The target is a bacterial 3-dehydroquinate dehydratase.

Target sequence: MAGTILVLNGPNLNLLGTREPEVYGHATLADVEALCRAEAEAAGFTIDFRQTNAEHEMVEWIQQGRTGLAGMVINPAAFSYAGFPVLDALKLVECPVVEVHISNIHRRDEAWRKDTIMTAAVTGVISGLGIAGYGLAVRYLAGQGRN

Starting minibinder: REITASNGARIRLDATQDGDYTLIDVEIFSADPRDGRLVLRAEAHIVRLPNGRFNVVIEPAEGDAFYIEFNQLTEAEAEHLIESALDVLAEVFN

Computed backbone of the complex, before any changes:
């Protein structure tokens, strides 16, 4: 076992696949979990996969994972824009953190292109690849060992 | 220079020194399945920082379908990101 990658999903992602499929596609959160586990298993890693609509729960989960993880993937969803407690918790995390968004929230419009509030706390961001963005995040984390 | 990735994608790299920074531009091509012509699909913009770390941005060649940005990577981490992204993007492009 090479380690554990924690995958955290913010508000409303439990409804993925049933709402706004024109924007987010038809894949469900269960499909995302399966993709993450397949990528991690291929490299000998385990996945801990969670979703919450509650900010305090997200904060507590991030705190619990601040040490001992091989990596963290977070789709903060709505927390991306005003989740300062989540941001502060992410700053405590010792492993690499990859932010994922299913749709491209970083379009080249100067007004909002640059950042969610999470940018200061994460190693990188992947937007707009649909659920394949989770796969890339896990592949990145599973293949990079120690710095 | 051109490099062919294991999935058939073609990569062209161009490096420019700008003071203490090195700017590396990567063009990512794949073949059109109908006629085999190489089509520019994505670009990676890589900066080697004065501290020796790398920032990497990967964007589509046209439009704004996706955005990838990683910062303060080691050289090995940046190479791994690029390789991983090429594999995933090849699946997306077919």
């Amino acid at each position: 076992m090479a380690g554990t990658i924690l995958v955290l999903n913010g508000p409303n992602l439990n409804l993925l696949g049933t709402r706004e499929p024109e924007v987010y596609g038809h894949a469900t959160l269960a499909d995302v979990e399966a993709l993450c586990r397949a990528e991690a298993e291929a490299a000998g890693f385990t996945i801990d996969f969670r979703q919450t609509n509650a900010e305090h729960e997200m904060v507590e989960w991030i705190q619990q994972g601040r040490t001992g993880l091989a990596g963290m993937v977070i789709n903060p969803a709505a927390f991306s824009y005003a989740g300062f407690p989540v941001l502060d918790a992410l700053k405590l995390v010792e492993c690499p953190v990859v932010e994922v968004h299913i749709s491209n929230i970083h379009r080249r419009d100067e007004a909002w292109r640059k950042d969610t509030i999470m940018t200061a706390a994460v190693t990188g961001v992947i937007s707009g690849l649909g659920i394949a963005g989770y796969g890339l995040a896990v592949r990145y984390l599973a293949g990079q060992g120690r710095n | 220079r051109e490099i062919t990735a294991s999935n058939g994608a073609r990569i062209r790299l161009d490096a420019t020194q700008d003071g203490d920074y090195t700017l590396i531009d990567v063009e990512i091509f794949s073949a059109d399945p109908r006629d085999g012509r190489l089509v520019l699909r994505a670009e990676a913009h890589i900066v080697r920082l004065p501290n020796g770390r790398f920032n990497v941005v990967i964007e589509p060649a046209e439009g704004d379908a996706f955005y990838i940005e990683f910062n303060q990577l080691t050289e090995a981490e940046a190479e791994h990101l690029i390789e991983s992204a090429l594999d995933v993007l090849a699946e997306v492009f077919n």

All structures and changes in binding described here are computed predictions, not laboratory measurements.

## Trial 1: I68->D + E69->P

Both swaps fall in the binder's sixth strand, where I68 rests against target I126 and E69 pairs backbone to backbone with target V125. The variant is a far poorer predicted binder, and the starting design remains the reference. The model cannot place it reliably on the target. Aspartate puts a charge into a hydrophobic contact, and proline lacks the backbone NH used in strand pairing, so either could be responsible.

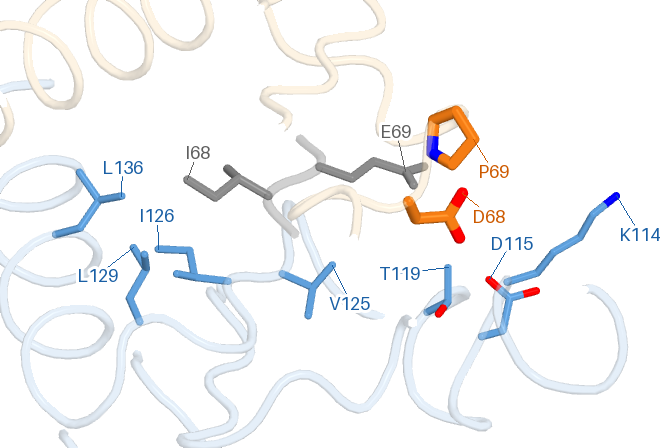
I68->D + E69->P laid onto the reference pose near target V125 and I126, with old side chains gray, new ones orange and target residues blue. The close-ups each come from a single predicted structure, whose polar contacts are dashed; the description keeps to bonds found in a majority of the models.

## Trial 2: E59->T + L73->Y

Binder E59, in the fifth strand, has no lasting contact with the target, while L73, in the sixth, grazes target T123 and Y140. The calculation strongly disfavors the pair, and it is dropped. T59 makes no contact either, but Y73 now presses against both target residues. The larger ring may crowd this edge of the interface, although an effect of T59 cannot be excluded.

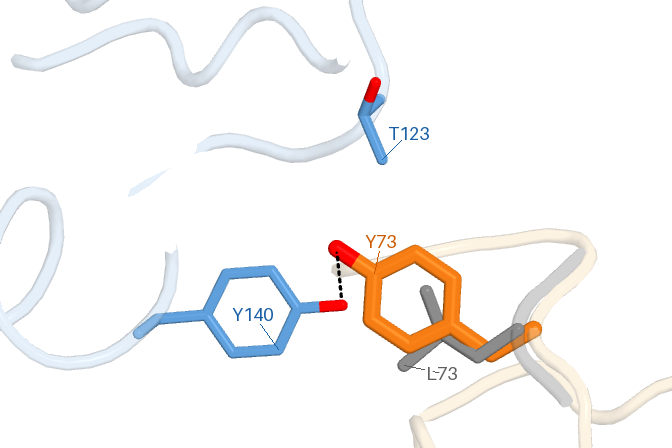
L73->Y beside target T123 and Y140.

## Trial 3: L73->A + D87->F

Binder L73 is trimmed this time, and D87, which forms a salt bridge from the binder's helix to target R139, becomes aromatic. The variant ranks level with the reference and is not kept. A73 loses the faint contacts, and F87 lies against R139. Neither the leucine nor the salt bridge appears essential, though the ring may compensate for the lost charge pair.

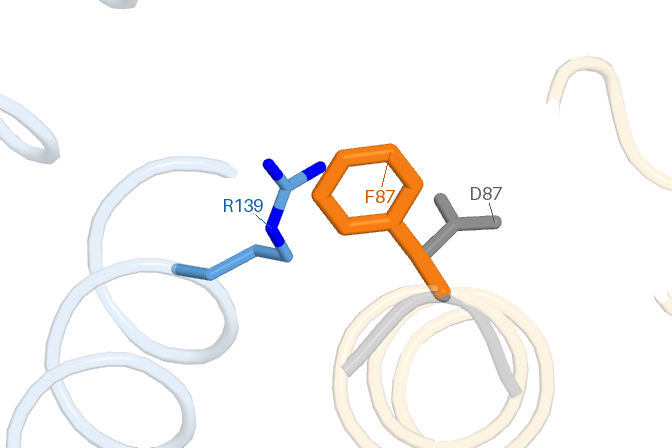
D87->F beside target R139.

## Trial 4: I11->L + S84->V

Binder I11 lies in the second strand, off the interface, and S84 sits in the helix against target R139. This design is a better predicted binder and becomes the reference. L11 stays clear of the target, while V84 touches target L136, R139 and Y140. A nonpolar side chain probably suits this largely hydrophobic patch better than a hydroxyl, though the swaps are not tested separately.

Elsewhere, binder H80 loses its hydrogen bond to the R139 backbone, A85 its contact with L136, and D87 its salt bridge. Binder E69 also comes near the like-charged target D115.

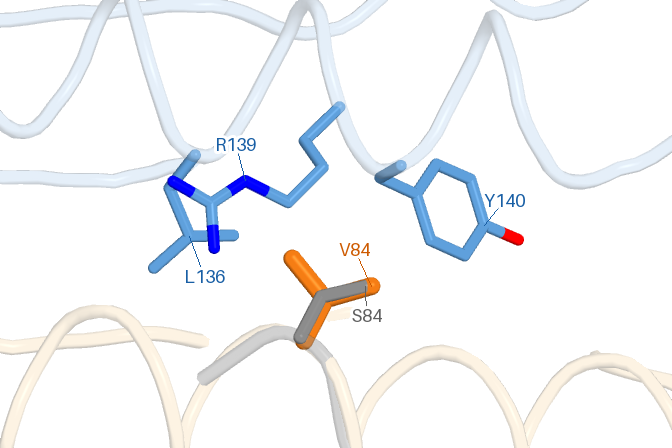
S84->V among target L136, R139 and Y140.

## Trial 5: N51->D + L86->V

Neither binder N51, in a loop, nor L86, in the helix, engages the target. The calculation shows no real preference, so the reference stands. The new residues also stay off the interface, which may explain why an added charge and a smaller side chain matter so little.

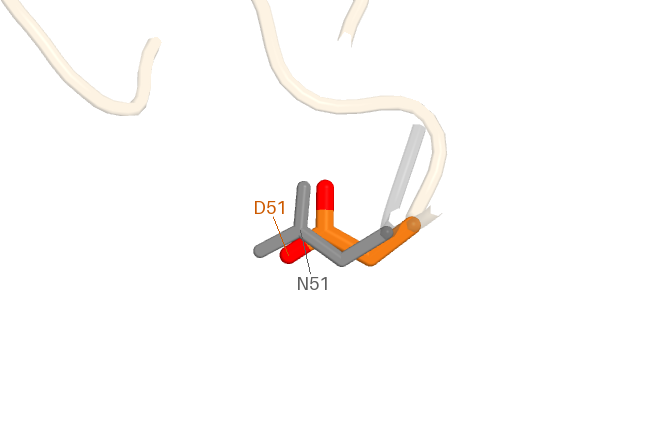
N51->D, with no target residue close enough to draw.

## Trial 6: E69->R + E77->Q

Binder E69 pairs with the backbone of target V125 and carries its charge near target D115. In the helix, binder E77 touches and hydrogen-bonds to target Q144. The ranking is essentially unchanged, and neither swap is kept. R69 preserves the pairing, adds contact with V125 and removes the like-charge approach, while Q77 only brushes target Y140 and Q144. Gains and losses may cancel, or both side chains may simply matter little.

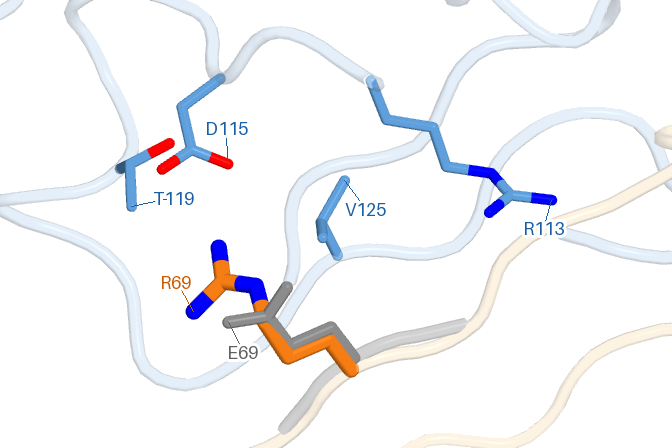
E69->R near target R113, D115 and V125.

## Trial 7: E59->D + V88->L

Binder E59 lightly touches target R108 in the reference, and V88, in the helix, leans on target L136. The variant ranks worse and is set aside. D59 has no stable contact. L88 reaches target A132 as well as L136, but the neighboring binder L89 loses target L129. The longer side chain may disturb how the helix sits, although the swap at 59 could also contribute.

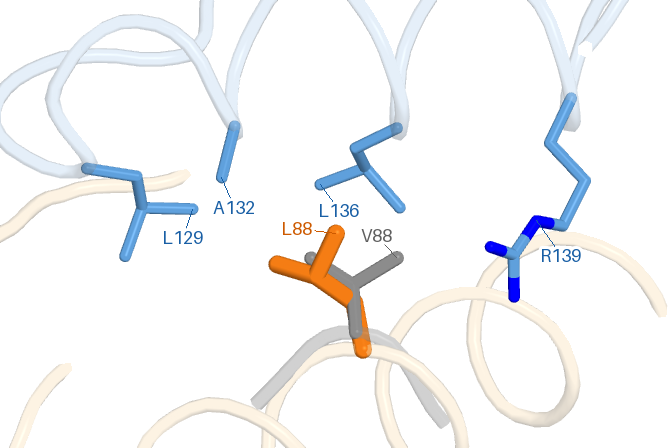
V88->L near target L129, A132 and L136.

## Trial 8: E59->K + V88->A

The same binder positions change again: E59, at the fringe of target R108, reverses its charge, and V88, against target L136, shrinks. Predicted binding holds about steady, and the reference is retained. K59 is free of the target, A88 still meets L136, and binder E69 is no longer close to target D115. Together with trial 7, this suggests that position 88 accepts less bulk more readily than more.

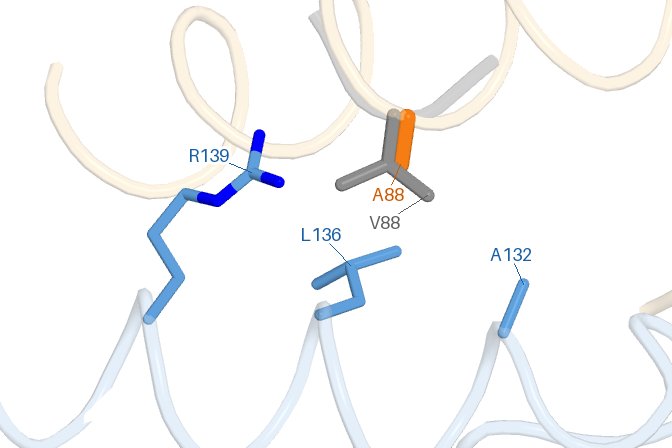
V88->A near target A132, L136 and R139.

## Trial 9: E27->L + S30->L

Binder E27 and S30 lie in the third strand, and neither has a persistent target contact. The calculation favors the double swap, which is carried forward as the new reference. Neither leucine engages the target. Binder E69 loses its like-charge approach to target D115, and binder L89 loses target L129.

These contacts do not explain the gain, especially as the D115 approach also disappears in trials 6 and 8 without benefit. The leucines might stabilize the binder's own fold, but that is conjecture.

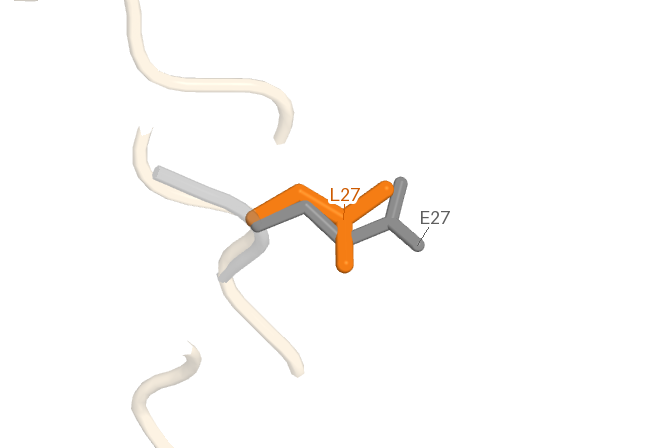
E27->L, with no target residue within drawing range.

## Trial 10: H80->N + L86->V

In the helix, binder H80 hydrogen-bonds to the backbone of target Y140 and lies against Y140, G143 and Q144, while L86 is off the interface. The variant ranks about the same and is not adopted. N80 keeps the hydrogen bond and the G143 contact, and V86 remains uninvolved. A side chain that can donate this bond may be enough, even without the ring's broader surface.

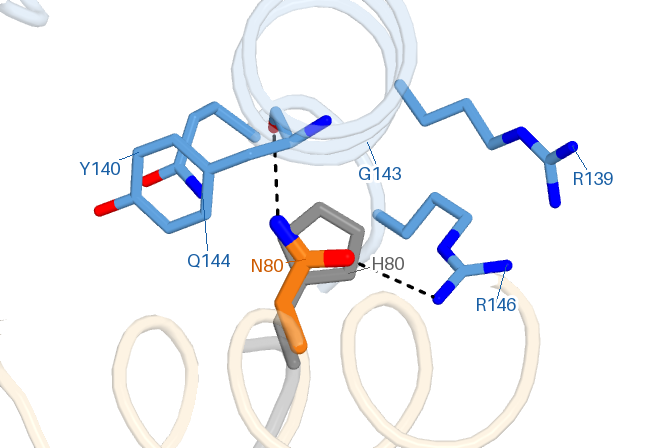
H80->N near target Y140, G143 and Q144.

## Trial 11: D64->T + L81->F

Binder D64, in a loop, touches target R107 and makes a backbone hydrogen bond to target N104. Binder L81, in the helix, rests on target Y140. The pair is neither favored nor disfavored, leaving the reference in place. T64 keeps the hydrogen bond but loses R107. F81 reaches target L136 as well as Y140, while binder F70 loses target T123. The larger ring seems to redistribute contact without a net gain.

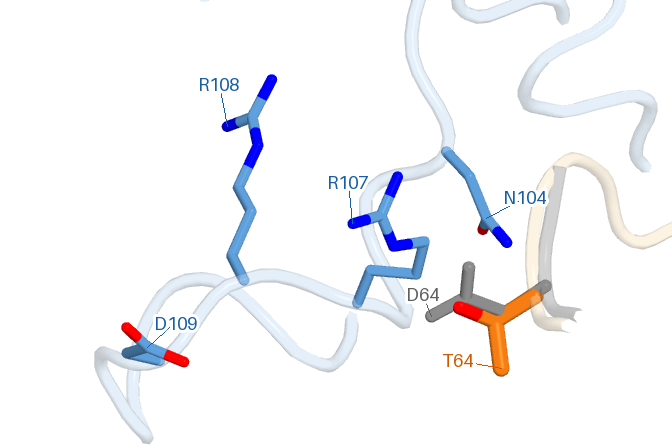
D64->T near target N104 and R107.

## Trial 12: L38->F + F54->Y

Binder L38 and F54 belong to the fourth and fifth strands, both away from the target. The result is a comparable predicted binder, and it is not kept. Neither replacement reaches the target, and the fold apparently accommodates the extra ring and hydroxyl.

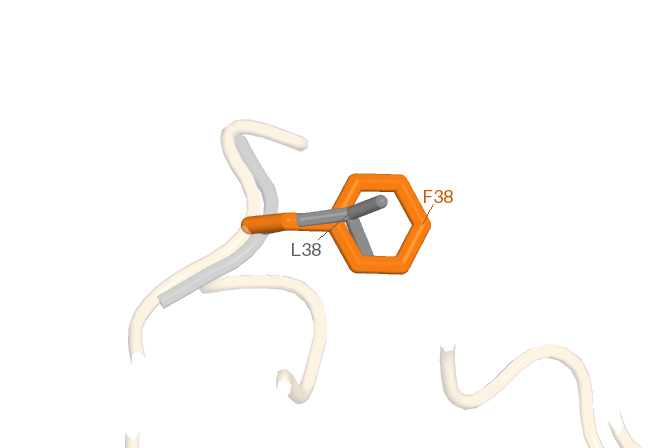
L38->F, with no target residue nearby to show.

## Trial 13: E69->Q + E91->R

Binder E69 pairs with the backbone of target V125, and E91, late in the helix, now forms a salt bridge with target R139. The ranking hardly moves, so the reference stays. Q69 maintains the pairing. R91 sits near the like-charged R139 but finds a salt bridge with target E39, while binder D87 resumes its bridge to R139. This exchange of partners may offset the charge reversal.

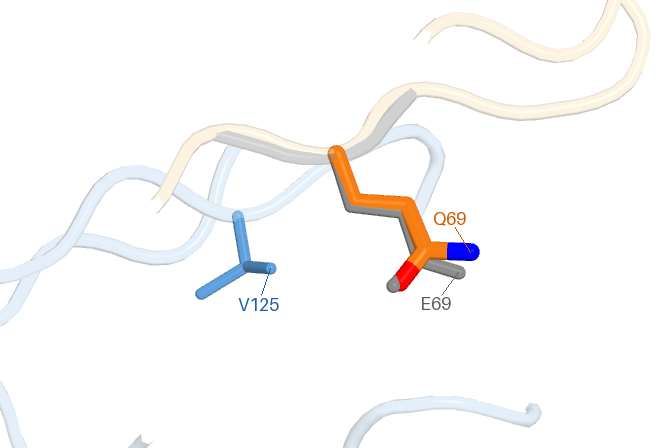
E69->Q beside target V125.

## Trial 14: E77->Q + H80->N

Binder E77 touches target Q144, and H80 spans target Y140, G143 and Q144, with a hydrogen bond to the Y140 backbone. The calculation rates the variant on a par with the reference, which is retained. Q77 just skims target Y140, Q144 and N147, while N80 preserves the hydrogen bond and the G143 contact. Close contact with Q144 therefore seems dispensable.

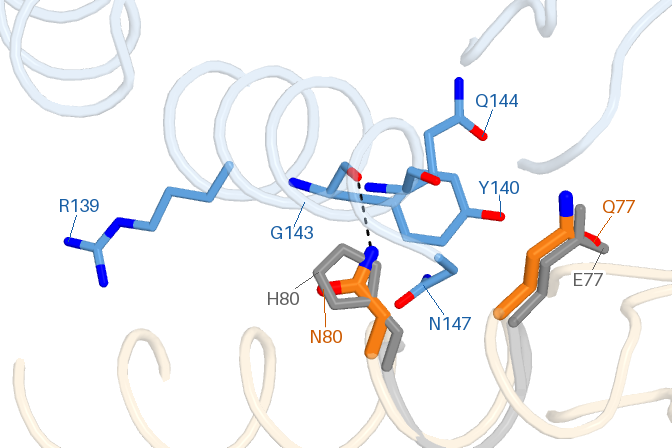
H80->N + E77->Q near target Y140, G143, Q144 and N147.

## Trial 15: I68->V + E77->F

Binder I68 sits against target I126 in the paired strand, and E77 against target Q144. The variant ranks far worse and is discarded. No dependable bound arrangement emerges, so its contacts cannot be read. Valine may underfill the space beside I126, or phenylalanine may be too bulky and nonpolar for the site by Q144. Both variants that alter I68 fare badly, but each carries a second swap.

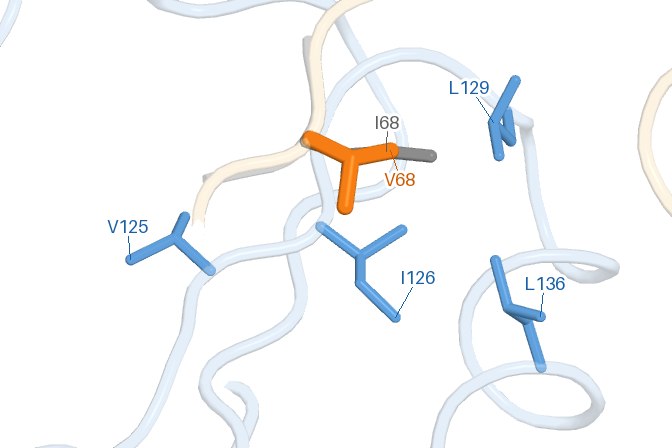
I68->V near target V125, I126, L129 and L136.

## Trial 16: E59->Q + D87->Q

In the current reference, binder E59 forms a salt bridge with target R113, and D87 makes only glancing contact with target R139. Neutralizing both leaves predicted binding much as it was, and the swaps are not kept. Q59 lets go of the target, while Q87 hydrogen-bonds to R139. The R113 bridge seems to contribute little, unless the new bond makes up for it.

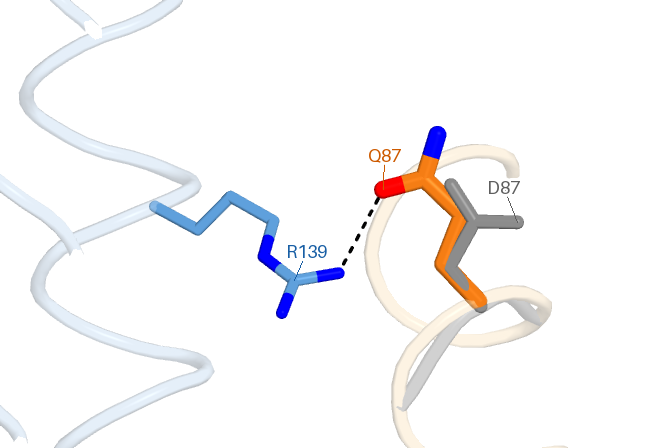
D87->Q beside target R139.

## Trial 17: E62->D + A65->D

Both residues are in the binder loop before the sixth strand, with E62 grazing target R108 and A65 grazing target N104, S127 and G128. The variant ranks alongside the reference without replacing it. D62 loses its faint contact, and D65 keeps the same light ones as alanine. These positions are probably too loosely engaged for the changes to register.

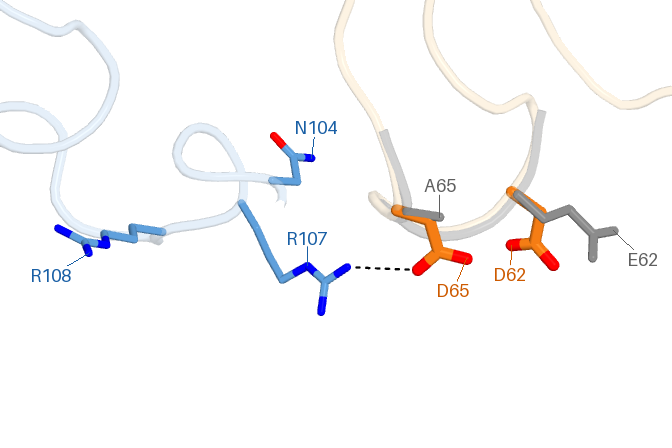
A65->D + E62->D near target N104, R107 and R108.

## Trial 18: E77->Q + V84->I

Binder E77 touches target Q144, and V84 now lies against target L136 and R139. The calculation finds little to choose between variant and reference, so the reference holds. Q77 hydrogen-bonds to Q144, I84 extends to target Y140, and the R139 salt bridge passes from binder E91 to D87. Valine may already supply the useful nonpolar surface at 84.

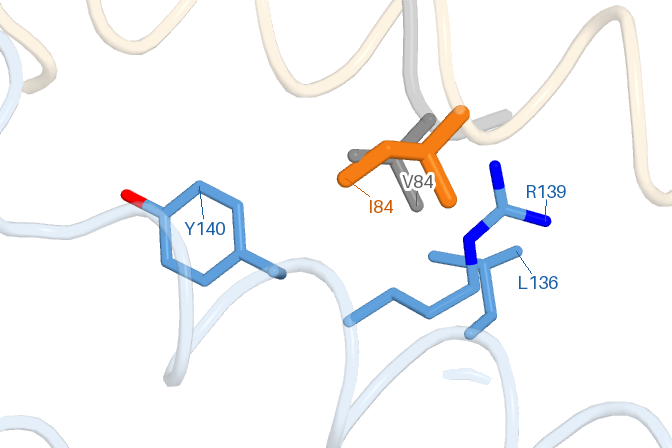
V84->I among target L136, R139 and Y140.

## What the predictions favor

The best design is the one from trial 9, carrying I11->L + E27->L + S30->L + S84->V. It ranks far better than the start, and its interface is predicted with confidence.

Final sequence: REITASNGARLRLDATQDGDYTLIDVLIFLADPRDGRLVLRAEAHIVRLPNGRFNVVIEPAEGDAFYIEFNQLTEAEAEHLIEVALDVLAEVFN

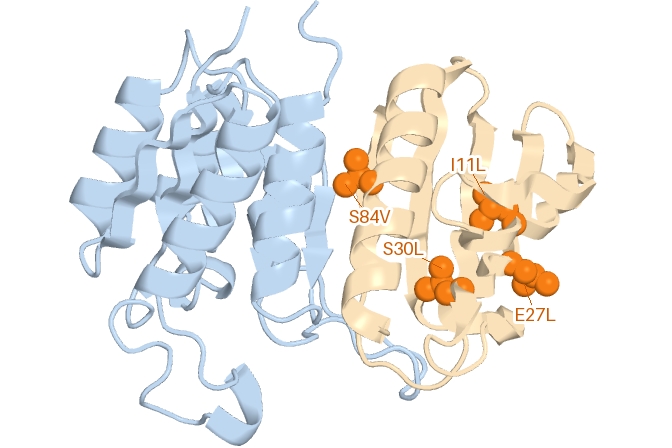
The final complex, with the target pale blue, the binder pale orange and side chains that differ from the start as orange spheres.

The predictions favor a binder that pairs a strand with the target's strand and lays a helix against the target's helix. Binder Y67, E69 and N71 make backbone hydrogen bonds with target S127, V125 and T123. Position 69 accepts glutamate, glutamine or arginine, so its backbone seems to matter more than its charge.

Large hydrophobic binder side chains surround this pairing. F66 meets target G128 and L129, Y67 meets H106, R113 and V125, I68 meets I126, and F70 spans V98, T123, G124, I126 and Y140. Of these, only I68 is varied, and it is best retained.

On the binder's helix, the predictions favor nonpolar side chains facing target L136 and Y140: leucine or phenylalanine at 81, valine or isoleucine at 84, and valine or alanine at 88. Histidine or asparagine at 80 supplies the hydrogen bond to the Y140 backbone. The salt bridges to target R113 and R139 look negotiable, and the leucines at binder 27 and 30 are favored as a pair despite lying off the interface.

The features to avoid, each seen only alongside another swap, are a charged or smaller residue at binder 68, proline at 69, bulky aromatics at 73 or 77, and leucine at 88. Threonine and aspartate at 59 also appear only in disfavored variants, though their partner swaps offer likelier explanations.